Fitting a nanobody to a charge-rimmed patch on a bacterial toxin

A greasy patch ringed by charges asks a binder to cover nonpolar surface without leaving the neighboring charged groups short of partners. On this target, a toxin from Gammaproteobacteria, the patch is made of leucine, methionine and phenylalanine, and its rim carries both acids and bases.

Target sequence: MTRYQFTIQARQDLIQIRRFTLEHWGSKHSISYLEELKRTVELLSDMPLMGKNCSDDLGKDIYRFLCGSHAIYYFTISGSIIVIAILHQSMVPENHLTNRL

Starting nanobody: QVQLQESGGGLVQAGGSLRLSCAASGYTFSFKTTAWYRQAPGKEREFVAAITRDGYAVYADSVKGRFTISRDNAKNTVYLQMNSLKPEDTAVYYCAAGVEVGGERETYWGQGTQVTVSS

In silico complex, binder last:
Amino acid sequence: MTRYQFTIQARQDLIQIRRFTLEHWGSKHSISYLEELKRTVELLSDMPLMGKNCSDDLGKDIYRFLCGSHAIYYFTISGSIIVIAILHQSMVPENHLTNRL
Amino acid sequence: QVQLQESGGGLVQAGGSLRLSCAASGYTFSFKTTAWYRQAPGKEREFVAAITRDGYAVYADSVKGRFTISRDNAKNTVYLQMNSLKPEDTAVYYCAAGVEVGGERETYWGQGTQVTVSS
């Protein structure tokens, strides 16, 4: 059932996304967007290979999946996923993931 | 053994439509998530669409608005309706299903079905 975890940094990414979406699009759209992200993480925990394997670029067993305006970065362990970042598509992942790996 | 069988591929003109099916057989079980992937020659396999048991669907940006994934739980079958097809949709389409066996998650893959979109 609970087959995913968020790192502390990934939870901070979600908090920042909530603040941004609430400020710019209001409560209704912010909630809907965060629900989409959560449902997508749940899907990824069921089928981790949905994401693109970024091991060549970002490090061993790192996967990326696009959801809305963001990319979800995660790796797999023992039948679950650990979400390490949720970054806006405009961000360069190497600049933001180096401190989290 | 769980077996996944894709069908419905073929040759179609640009702008046309195809409906792919992914039928599961084997042990009695319930899929949590079923997904479609595709792989064009010389490219990496890419995600197309996925659907949960309760009907929540997610799509790759390149197919959003043109493709619709749906499921029939009684038949253990998932469908991919592909409309407004483009030559860049040409690929082998694979279905994959996630199941839980003995508390462990397993992913099963079909053999693939060819979709060719001519200009």

Numbering runs sequentially along each chain, without an antibody scheme. Every structure, gain, loss and tie described here is computed rather than measured.

At the start, binder T33, Y37, F47, A50 and V58 cover target L43, M47, L49, M50 and F65. The binder's CDR1 loop meets target D46, CDR2 meets target R39, and CDR3 reaches target R3 and G79. Each mutant is built on the running best, initially this design.

Flag on A35D, Y56I, A96F and R105L: a large predicted affinity loss. No reliable binding pose emerges, so only the old contacts offer clues. Binder R105 hydrogen-bonds to the backbone of target S45 and G79, which a leucine side chain cannot do, and A35D may bury a charge beside target M47.

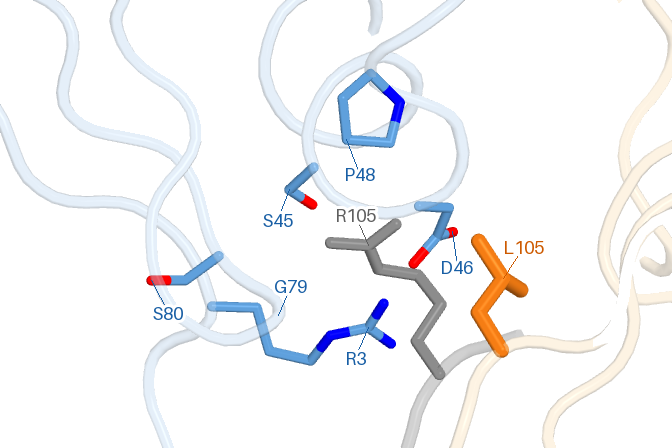
R105L near target R3, S45, D46 and G79, with the old side chain gray, the new one orange and target residues blue. Here and below, any dashes link polar atoms that lie close in one sampled model; a bond that most other predictions lack is treated as absent in the text.

The A35I, T52F, A96K and R105Y substitutions sharply reduce predicted affinity. Again the mutant cannot be placed with confidence. Both alanines graze target M47, so larger residues might crowd it, and tyrosine may not reproduce the arginine's hydrogen bonds.

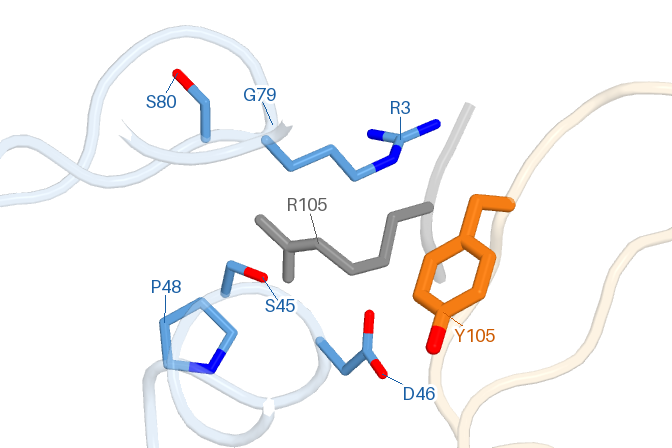
R105Y, laid onto the earlier design's pose, near target S45, D46 and G79.

Following T52S and Y56F, predicted binding is enhanced. Binder position 52 sheds a methyl group and goes from resting on target L43 to brushing L43 and R39. The ring at 56 sheds its hydroxyl, stays against target R39 and L43, and adds E36, while binder T33 gains packing against target D46. Trimming may let the loop settle better on the helix. Both changes enter the running best.

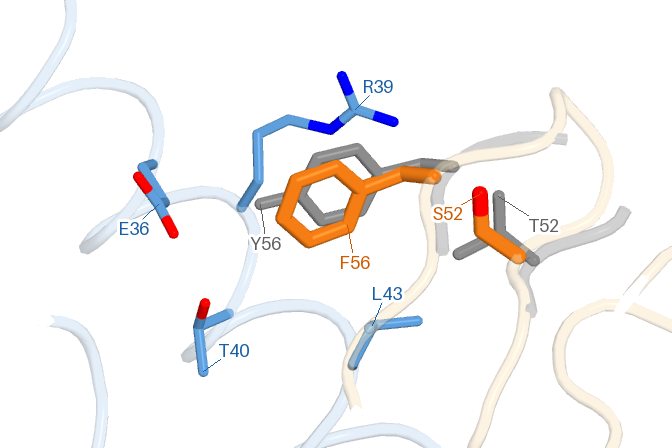
Y56F and T52S beside target E36, R39, T40 and L43.

Consider A50F with G103Q. Relative to the running best, modelled affinity is greatly lowered, and no dependable pose is found. Binder A50 sits against target M50, where a phenyl ring probably lacks room. Replacing the flexible glycine could also disturb its backbone hydrogen bond to target R3.

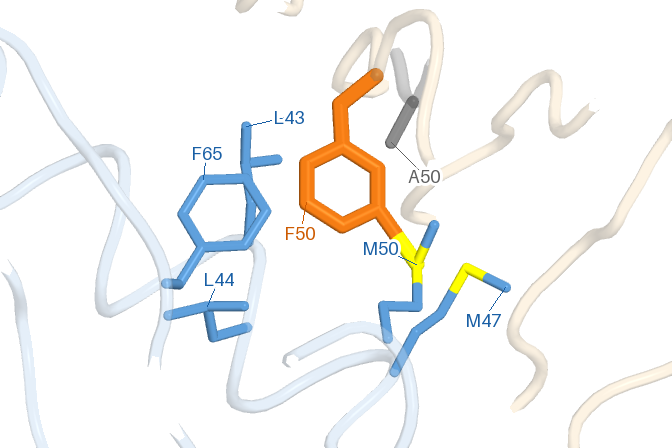
A50F among target L43, M47, M50 and F65.

Summary for F29G, T33E, E100Y and E104T: a large predicted setback. Binder T33's hydrogen bond to target D46 gives way to an acid facing an acid, a likely repulsion. Target R3 also loses its salt bridge with binder E100 and its hydrogen bond with the G103 backbone.

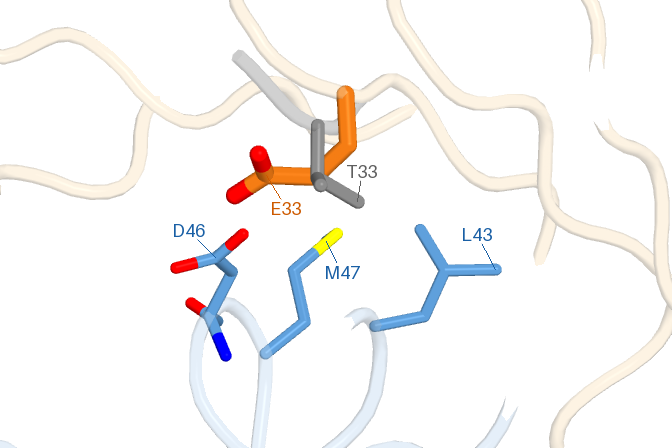
T33E beside target L43, D46 and M47.

The T33R, T34N, R105K and T107E mutant, modelled with the target, is seemingly a weaker binder. Binder R33 and K105 both form salt bridges with target D46, while N34 and E107 only skim target M47. These contacts do not explain the loss, and they show that new salt bridges are no guarantee of improvement.

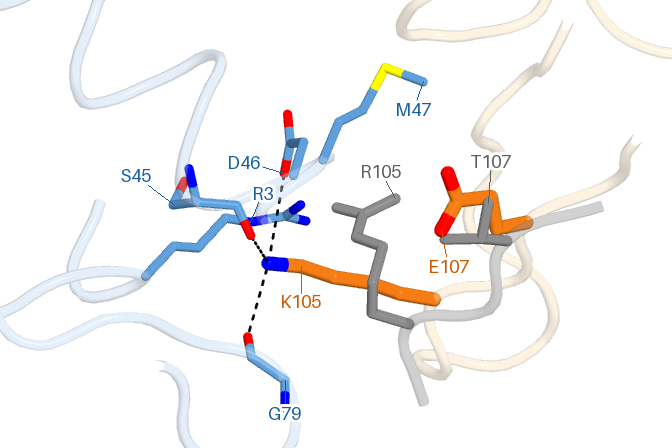
R105K and T107E near target R3, D46, M47 and G79.

Flag on S52F with F56Y: a predicted affinity loss. The new ring at binder 52 lies on target R39, E42 and L43, while the ring at 56 leaves target E36 and L43 for E35, keeping R39. Binder T33, A50 and V58 lose packing on target M47, M50 and L43, respectively. Despite contacts gained elsewhere, the added bulk may unsettle the central fit.

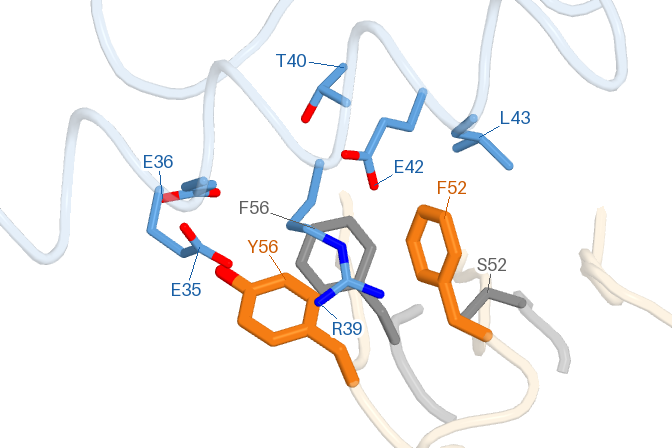
F56Y and S52F along target E35, E36, R39, E42 and L43.

The T33V, A50V, S52R and D54N substitutions greatly reduce computed affinity, leaving no trustworthy pose. Valine lacks the hydroxyl with which binder T33 bonds to target D46. Near target R39, the mutant removes a salt-bridging acid and adds a positive charge, plausibly turning attraction into repulsion.

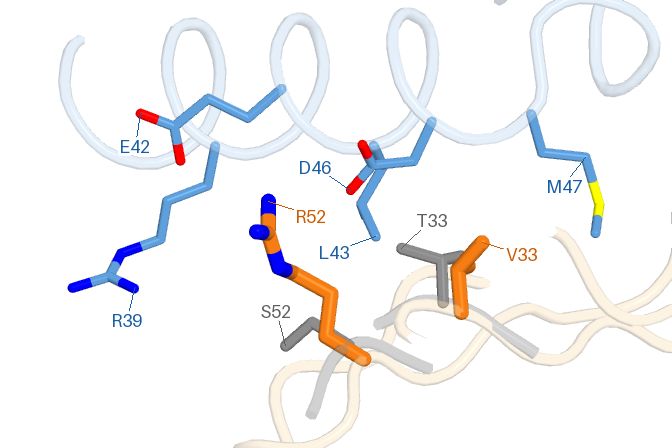
T33V and S52R near target R39, L43 and D46.

Following T33F and F56N, predicted binding is much reduced. The pose is uncertain, but both changes look mismatched: a bulky ring replaces a hydrogen-bond partner of target D46, and a small amide replaces the ring covering target R39 and L43.

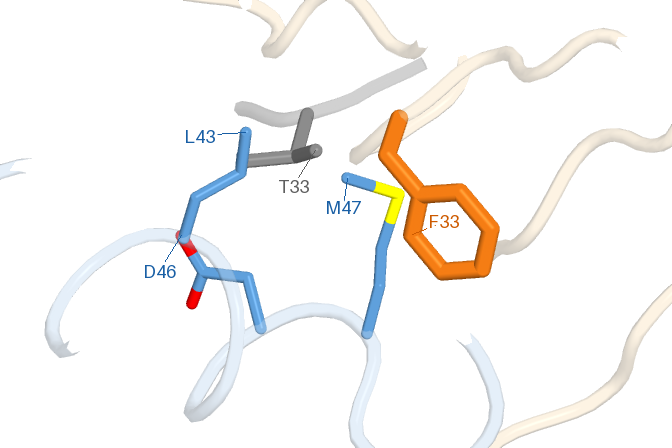
T33F beside target L43, D46 and M47.

Consider F56L, V58N, E104W and R105N. Expected affinity falls far below that of the running best, with no convincing pose. Binder V58 touches target L43 and F65, nonpolar neighbors that probably suit asparagine poorly. The smaller side chains at 56 and 105 may also fall short of their former partners.

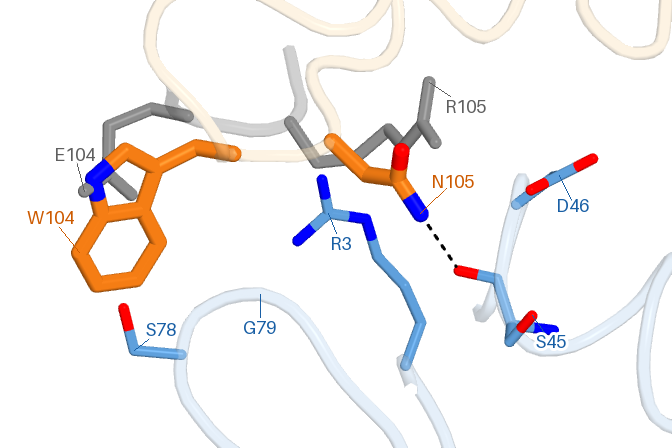
R105N and E104W near target R3, D46, S78 and G79.

Summary for S52F, F56D, G103E and T107M: a large computed setback. Locally much looks attractive, as binder D56 forms a salt bridge with target R39, E103 bonds to target S78 and G79, and M107 lies on target M47, L49 and M50. But the whole nanobody shifts, taking its T33 and V58 off target L43 and its A50 off target M50. The original seating may matter more than the additions.

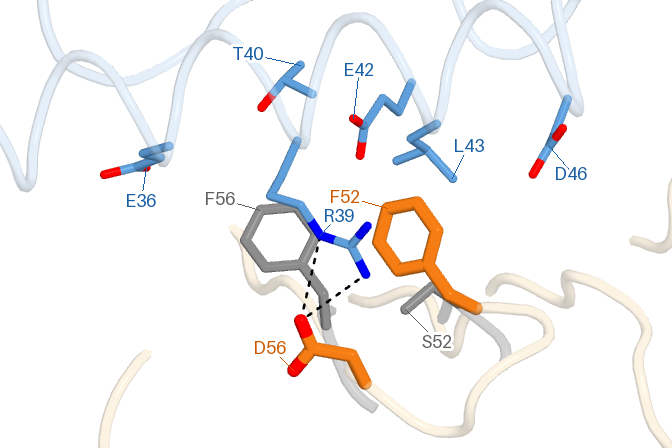
F56D and S52F near target E36, R39, E42 and L43.

The T33N and E100Y mutant, modelled in the complex, is seemingly a stronger binder. Binder N33 keeps threonine's packing and its hydrogen bond to target D46. Binder Y100 trades the salt bridge with target R3 for packing against R3 and G79, and binder R105 no longer sits near that like charge. E100Y also appears in the earlier setback containing T33E, which suggests that its companions matter. Both changes are carried forward.

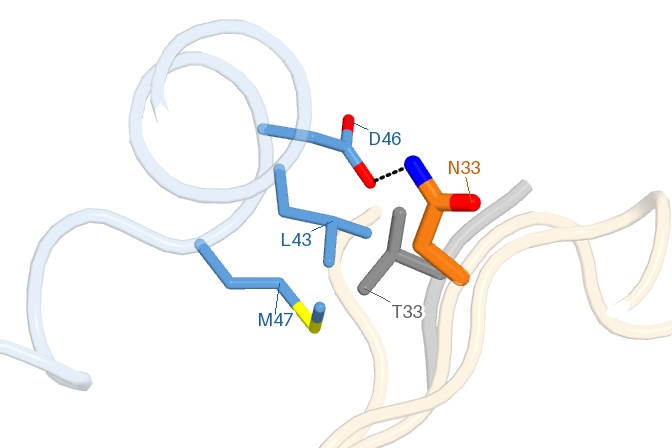
T33N beside target L43, D46 and M47.

Flag on T34M, G98Q, V99T and V101I: a predicted affinity gain. Where glycine only grazes target D46, binder Q98 rests on both D46 and M47. Binder K32 gains a salt bridge to that same aspartate, although binder Y37 loses its hold on target M50. Filling a gap at 98 is a plausible cause, but the other changes, which make no steady contact, could help by shaping the loops. All four join the running best.

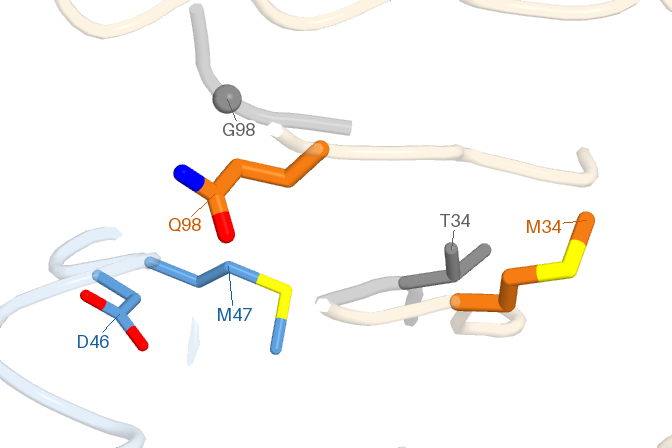
G98Q and T34M with target D46 and M47.

The F56V and Y100D substitutions strongly reduce predicted affinity. Valine scarcely reaches target R39, and binder D54 loses its salt bridge there, suggesting that the ring helps position that arginine. Binder D100 pairs with target R3 but gives up the tyrosine's packing and the hydrogen bond it now makes to target D46.

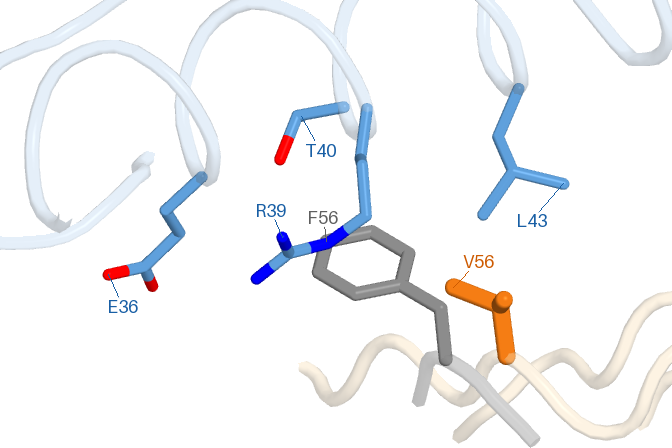
F56V beside target E36, R39, T40 and L43.

Following K32N and R105M, modelled binding is greatly reduced. Binder position 32 loses its salt bridge with target D46. Methionine at 105 still touches target P48 but cannot replace arginine's hydrogen bonds to the backbone of target S45, D46 and G79. Either loss of polar contact could be responsible.

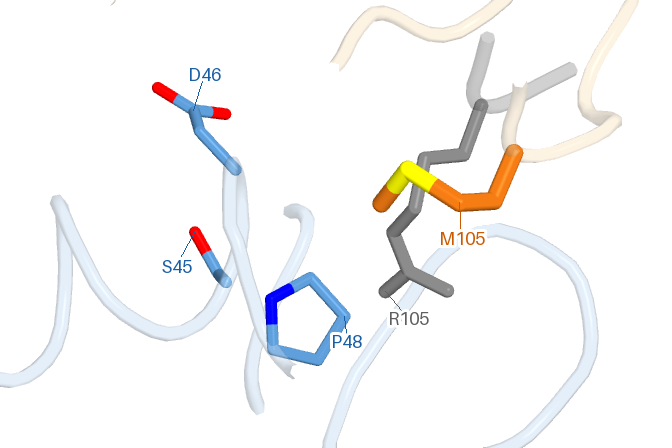
R105M near target S45, D46 and P48, with the old binder laid onto the new pose.

Consider D54S, Y59G, Y100H and G103Q. Against the running best, predicted affinity is lowered. Serine drops the salt bridge to target R39, and histidine only brushes target R3 and D46, where tyrosine makes fuller contact. Binder positions 59 and 103 remain marginal to the interface, though they could affect loop shape.

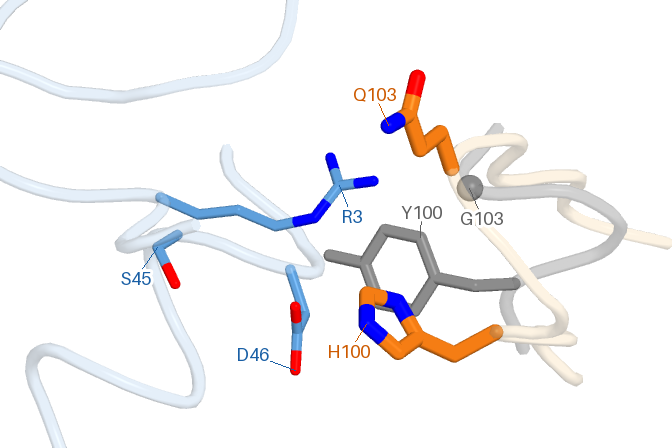
Y100H and G103Q near target R3, S45 and D46.

Summary for N33H with Y100D: a predicted setback. Histidine preserves the hydrogen bond to target D46, but binder D100 finds no steady partner, and binder R105 again lies near the positive target R3. Binder A50 and Q98 also slip off target M50 and M47. Losing the tyrosine may be the larger problem, although it is not tested alone.

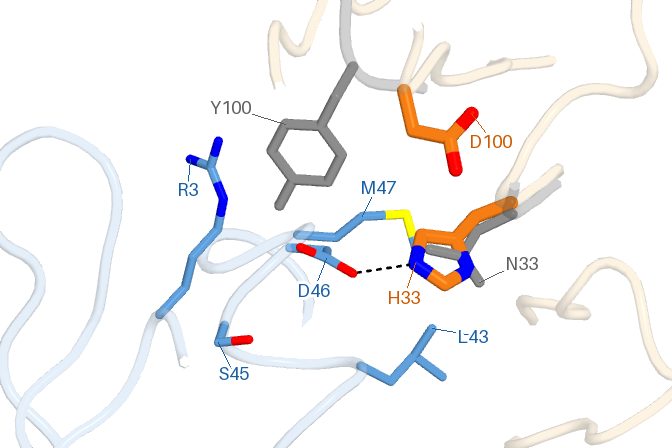
N33H and Y100D near target R3, L43, D46 and M47.

The F56L and Q98D mutant, as modelled, is seemingly a far weaker binder. Leucine keeps target R39 but misses E36 and L43, and binder D54 loses its salt bridge, as it does with valine at 56. Binder D98 leaves target M47 and hardly meets D46, whose negative charge probably repels it.

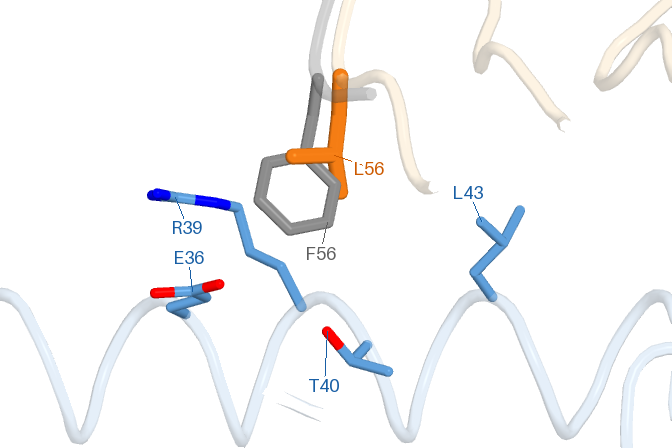
F56L beside target E36, R39, T40 and L43.

Flag on V58A with Q98L: little or no change in predicted affinity. Alanine keeps target F65 but loses L43, as binder N33 also does, and leucine keeps target D46 but loses M47. New contacts, binder F56 with target T40 and binder Y100 with target R3, may compensate. Neither change is kept.

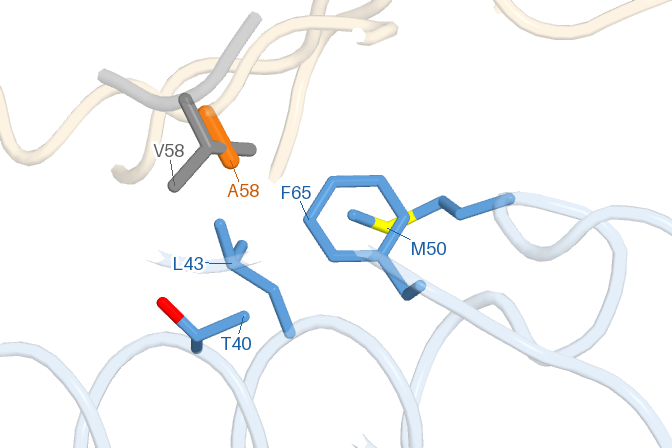
V58A near target T40, L43, M50 and F65.

The overall best carries T33N, T34M, T52S, Y56F, G98Q, V99T, E100Y and V101I. It is predicted to bind far better than the start, with a confidently modelled interface.

Final sequence: QVQLQESGGGLVQAGGSLRLSCAASGYTFSFKNMAWYRQAPGKEREFVAAISRDGFAVYADSVKGRFTISRDNAKNTVYLQMNSLKPEDTAVYYCAAQTYIGGERETYWGQGTQVTVSS

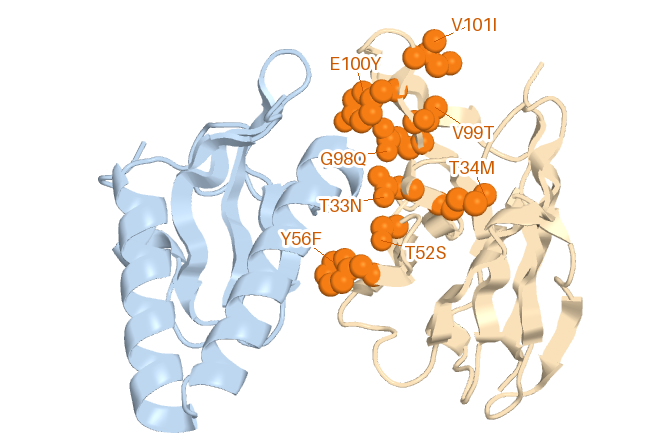
The whole final complex, with the target pale blue, the binder pale orange and side chains that differ from the start as orange spheres.

Because the changes come in groups, preferences at single positions are inferences. Around target D46, the predictions favor hydrogen-bond donors: binder K32, a compact neutral N33 and Y100, with R105 reaching the nearby target backbone. Every mutant replacing that arginine fares worse, even one with lysine. Binder position 98 appears to suit an uncharged side chain, glutamine or leucine.

At target R39 and L43, the predictions favor phenylalanine at binder 56, a small residue at 52 and aspartate at 54. Over target L49, M50 and F65, they favor keeping binder Y37, F47 and the small A50, with valine or alanine at 58. They argue against acids at binder 33 or 98, bulk at 50 or 52, loss of the ring at 56, and new contacts that come at the cost of the nanobody's seat on the nonpolar patch.